Biochemist: The target is an N-acetylmuramoyl-L-alanine amidase family protein from Bacillus toyonensis, possibly just one domain, and the binder is a nanobody.

Target sequence: MLTGWQQINGSWYYLNSEGAMLAGWQQINGSWYYLISSGGMLKNNFFDLPDGKVYYFNNDGVMLTGWFQQSGGWYYANGSGEILKEWQYINGNWYYLNPFTFRMHANGWDNLPKDNIANYYYFESDGKMRTQPITQFGRTYYFDGNGRCTNMD

Starting nanobody: QVQLVESGGGLVQAGGSLRLSCAASGFDFEVWRMEWYRQAPGKEREGVARLSPEGHGTRYADSVKGRFTISRDNAKNTVYLQMNSLKPEDTAVYYCNVQDVLGDSGNEEYWGQGTQVTVSA

With each chain numbered sequentially, how does this design sit?

Structural biologist: The structures and binding effects are all computed, so treat them as plausible guesses, not measurements. In CDR1, R33 hydrogen-bonds to the target's N45 and F46 backbone. CDR2 lies along the target's I36, F47 to P50, and F100, with the binder's R59 forming a salt bridge to target D48. CDR3 covers target I36 and F47 and reaches toward Q7, S11 and K43. Each step is compared with the parent sequence, the best design so far.

Biochemist: What about G to R at framework position 47, S to D at 52 in CDR2 and L to G at 102 in CDR3, together?

Structural biologist: That ranks far worse, and the nanobody cannot be placed reliably. In the parent, S52 hydrogen-bonds to target D48, which aspartate might repel. Glycine removes the side chain lying against target I36 and G40, and arginine adds bulk near target F100. Any of these could be responsible.

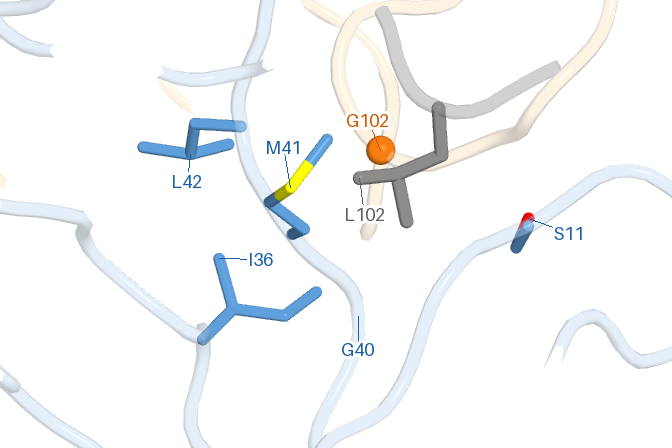
L to G at 102, overlaid on the parent's pose near target S11, I36 and G40, with the old side chain gray, the new orange and target residues blue. In every panel, a dashed line is a polar contact in that particular model; only those that persist from model to model count as bonds in the text.

Biochemist: And S to G at 52, E to D at 54 and D to Y at 104?

Structural biologist: Predicted affinity is lower, with no dependable pose. The replacements remove the hydroxyl bonding to target D48, shorten the side chain reaching target S37, and put a ring where aspartate bonds to target Q7. Their effects cannot be separated.

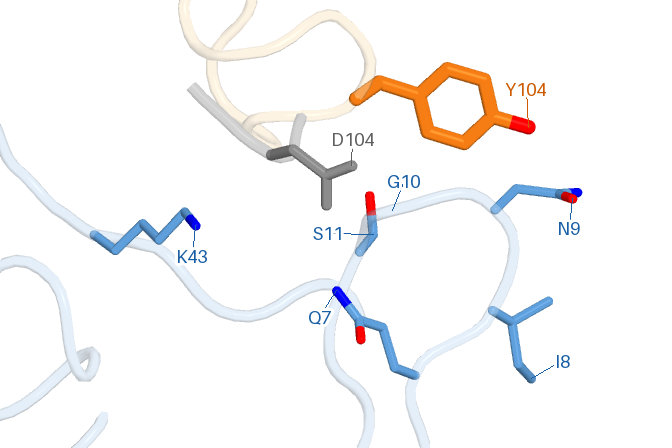
D to Y at 104, overlaid on the parent's pose near target Q7, G10 and K43.

Biochemist: What does D to S at 104 do alone?

Structural biologist: It ranks about the same, so the parent stays. Serine loses the hydrogen bonds to target Q7 and K43 and only grazes G10 and K43, suggesting those bonds contribute little.

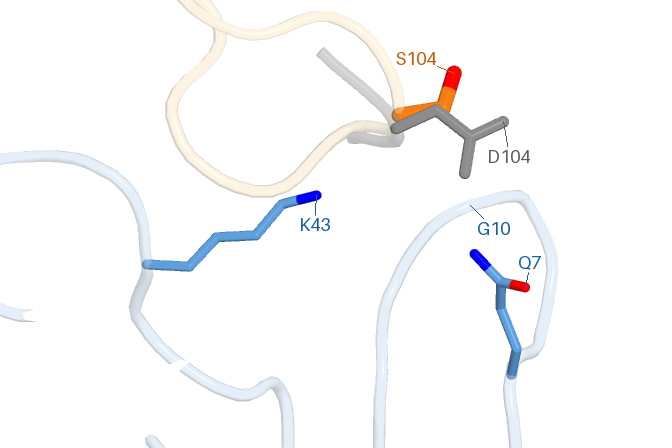
D to S at 104, with target Q7, G10 and K43.

Biochemist: How about E to W at 54, in CDR2?

Structural biologist: It comes out far behind in the prediction. Glutamate rests on target I36 and hydrogen-bonds to S37. The variant's pose is uncertain, but a bulky indole may fit this partly polar spot poorly.

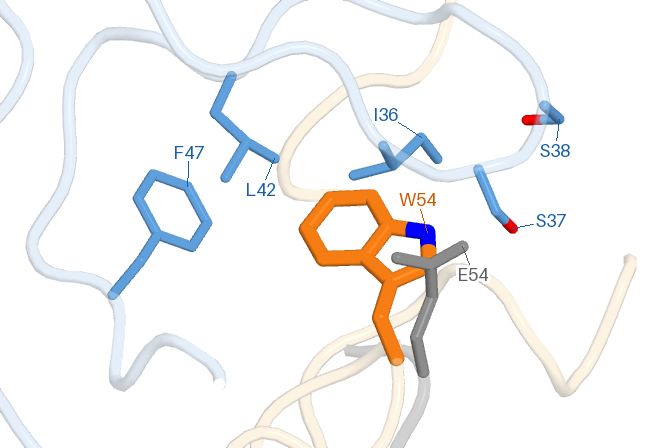
E to W at 54, overlaid on the parent's pose near target I36, S37 and S38.

Biochemist: And R to Q at 50, also in CDR2?

Structural biologist: That is expected to reduce affinity. Arginine lies against target F100 and hydrogen-bonds to its backbone. No clear binding mode emerges for glutamine, which may be too short to do both jobs.

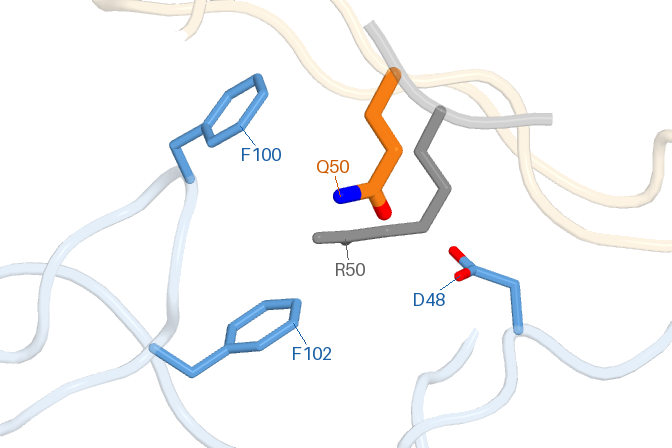
R to Q at 50, with target D48, F100 and F102.

Biochemist: What happens with P to M at 53, in the same loop?

Structural biologist: It is predicted to strengthen binding, and the variant becomes the parent sequence. Proline contacts only target F47, while methionine spans I36, L42 and F47. Filling this hydrophobic patch apparently outweighs the loss of hydrogen bonds from binder S52 to target D48 and from binder E54 to the target's S37 backbone.

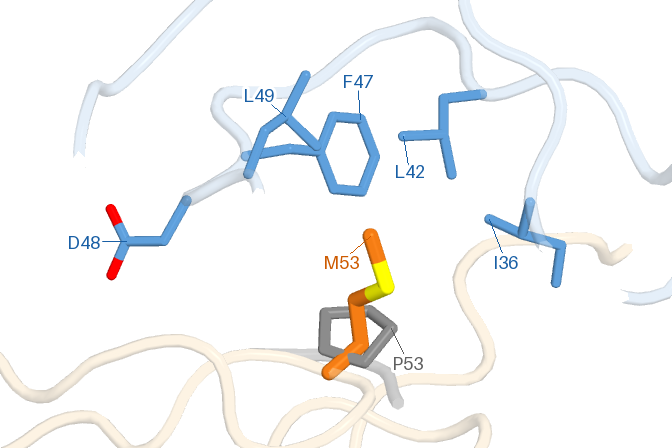
P to M at 53, with target I36, L42 and F47.

Biochemist: What about V to T at framework position 48, with L to M at 102 and D to T at 104?

Structural biologist: The combination ranks better, and all three carry forward. M102 loses a backbone hydrogen bond to target S11 but adds L42 to its contacts with I36 and G40. T104 merely brushes target S11, and position 48 still hardly meets target F100. The added hydrophobic contact may help, though this step cannot assign credit.

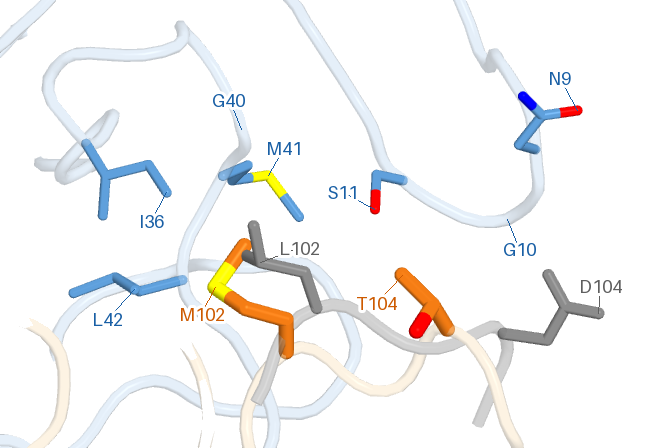
L to M at 102 and D to T at 104, with target S11, I36, G40 and L42.

Biochemist: On that parent, what about R to H at 50?

Structural biologist: Predicted affinity is much lower, and the pose is unresolved. Histidine's compact ring probably cannot match arginine's reach to the target's F100 backbone.

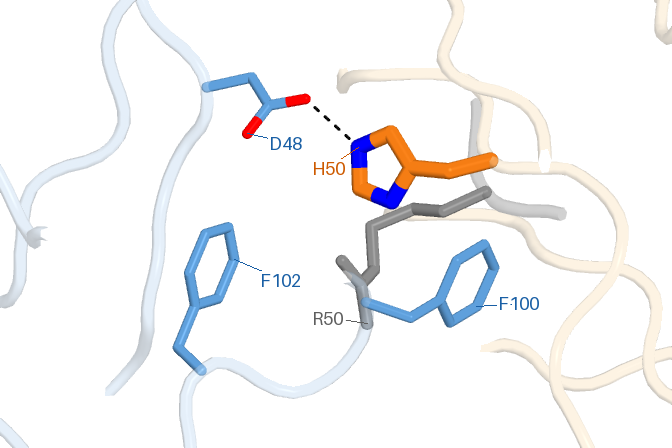
R to H at 50, with target D48, F100 and F102.

Biochemist: And R to G there?

Structural biologist: It ranks far worse. Glycine scarcely contacts target F100. The binder's E35 and Y37 now lie against that residue and R59 takes over the backbone hydrogen bond, but these apparently make poor substitutes.

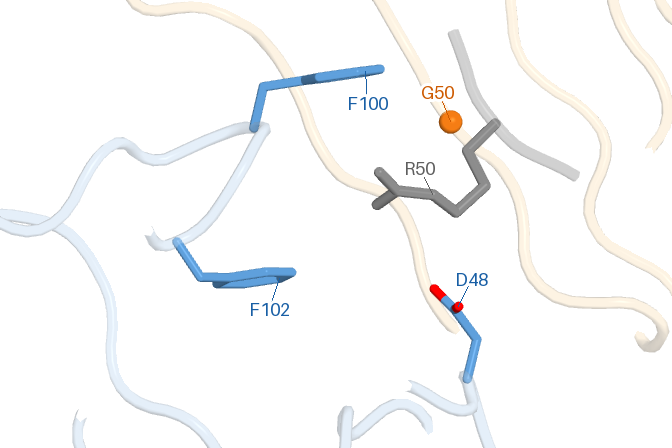
R to G at 50, with target D48, F100 and F102.

Biochemist: And R to D?

Structural biologist: This is predicted to weaken binding greatly, with no trustworthy placement. Aspartate brings negative charge near target D48, but since uncharged replacements also fall behind, losing arginine's reach and hydrogen bond seems the common cause.

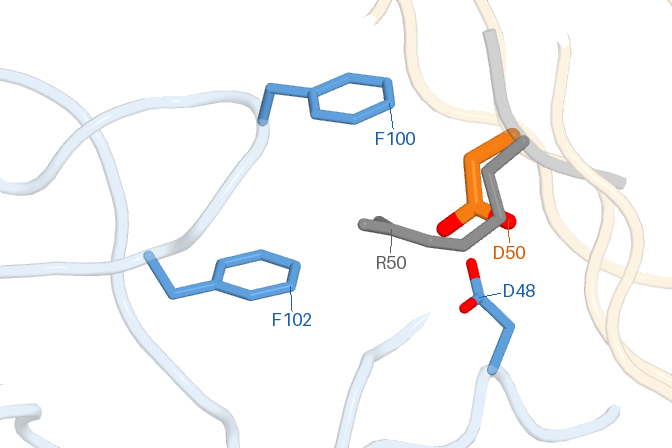
R to D at 50, with target D48, F100 and F102.

Biochemist: What does N to Y at 107, in CDR3, do?

Structural biologist: It comes out ahead in the prediction and joins the parent sequence. Asparagine skims target N44 and tyrosine only skims K43, while binder M102 loses contact with target G40. These contacts don't explain the gain.

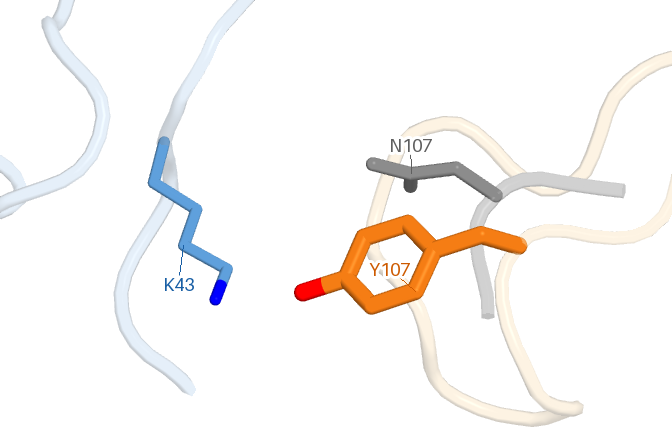
N to Y at 107 near target K43, with the old binder overlaid on the new pose.

Biochemist: How about V to F at 101, in that loop?

Structural biologist: It ranks worse. Valine sits on target F47, and phenylalanine also reaches N45. However, binder R33 loses its hydrogen bond to N45, and binder M53 leaves target L42 and F47. The ring seems to displace useful neighbors, despite new CDR1 contacts with target I36 and S38.

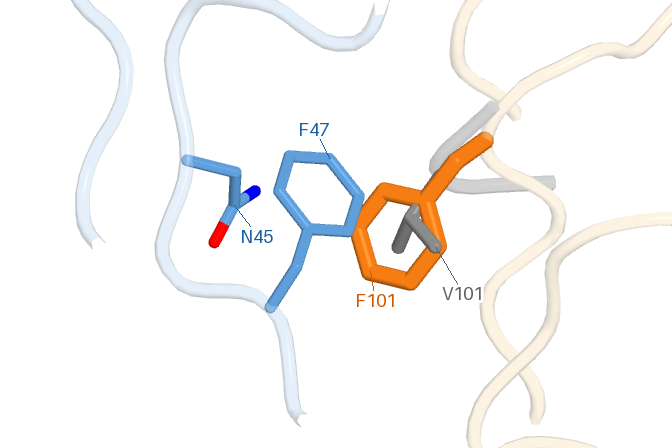
V to F at 101, with target N45 and F47.

Biochemist: And S to R at 52?

Structural biologist: That is expected to reduce affinity sharply. Serine nestles against target D48. Arginine could in principle pair with that acid, but no convincing complex is predicted, perhaps for lack of room.

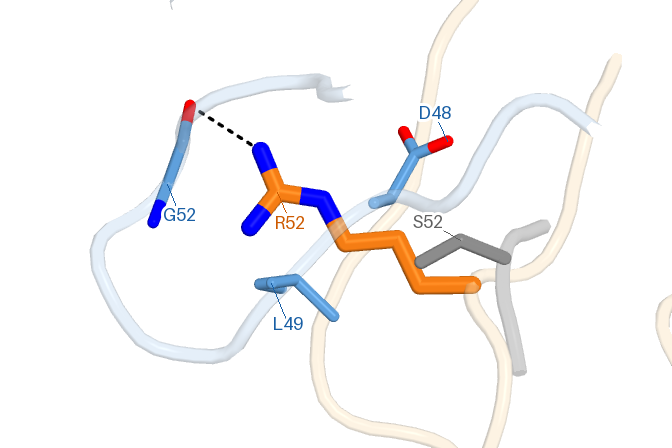
S to R at 52, with target D48, L49 and G52.

Biochemist: What if 102 goes from M back to L?

Structural biologist: It comes out behind in the prediction. Leucine keeps target I36 but loses L42. This isolates one replacement from the earlier trio and suggests that methionine's longer, unbranched chain matters.

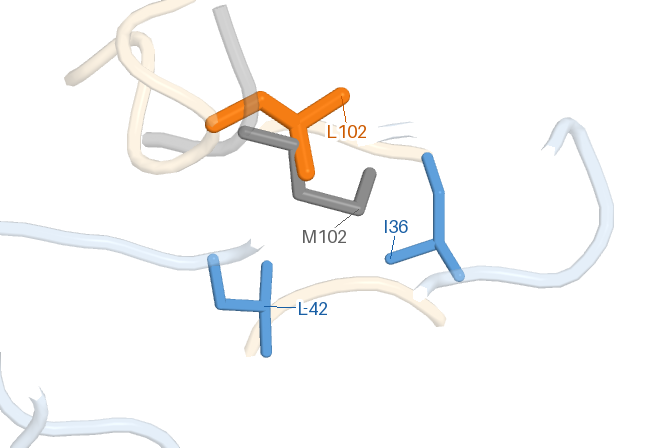
M to L at 102, with target I36 and L42.

Biochemist: And G to V at framework position 47?

Structural biologist: It ranks far worse, without a reliable pose. Glycine sits just within reach of target F100. A side chain might crowd that approach or disturb the framework, which would also fit the earlier variant containing arginine here.

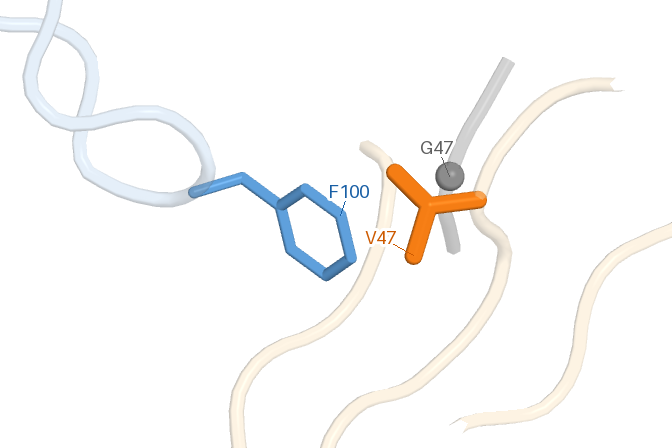
G to V at 47, with target F100.

Biochemist: What about M to L at 53?

Structural biologist: Predicted affinity is lower. Leucine holds target F47 but misses L42, and a regained hydrogen bond from binder E54 to target S37 does not appear to compensate. Like proline, leucine seems to lack the reach.

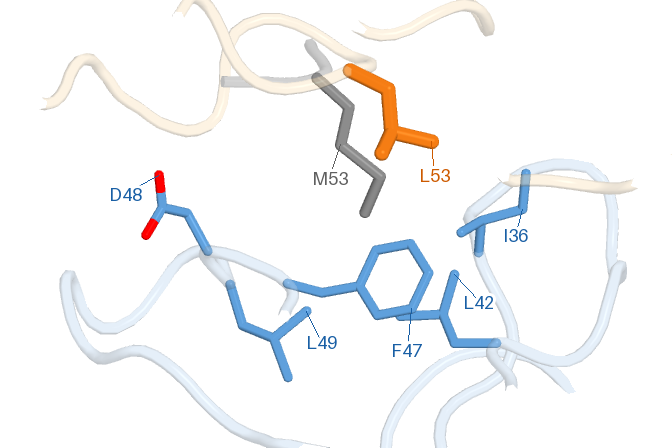
M to L at 53, with target I36, L42 and F47.

Biochemist: Which design is best overall?

Structural biologist: The one carrying V to T at 48, P to M at 53, L to M at 102, D to T at 104 and N to Y at 107. It ranks far better than the start, and its interface is predicted with confidence.

Final nanobody: QVQLVESGGGLVQAGGSLRLSCAASGFDFEVWRMEWYRQAPGKEREGTARLSMEGHGTRYADSVKGRFTISRDNAKNTVYLQMNSLKPEDTAVYYCNVQDVMGTSGYEEYWGQGTQVTVSA

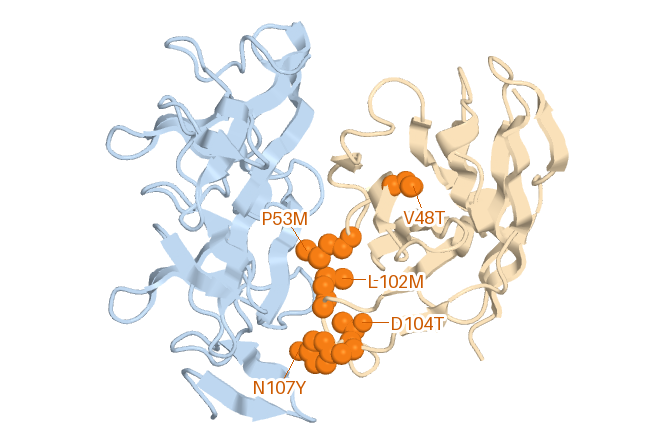
The whole final complex, target pale blue and binder pale orange, with side chains that differ from the start as orange spheres.

Biochemist: So what does this target want from a binder?

Structural biologist: The predictions favor long, flexible hydrophobic side chains over the target's I36, L42 and F47: methionine at binder positions 53 and 102, with a compact valine at 101. They also favor arginine at 50 against target F100, and tyrosine at 107 for reasons that are unclear.

Around these, binder R33 hydrogen-bonds to target N45 and F46, H56 covers target D48 to P50, and R59 and K65 form salt bridges with target D48 and E86, respectively, though no step tests those positions. Position 104 accepts small polar residues.

The predictions argue against shortening R50, using leucine for either methionine, or adding bulk at binder positions 47, 52, 54 and 101.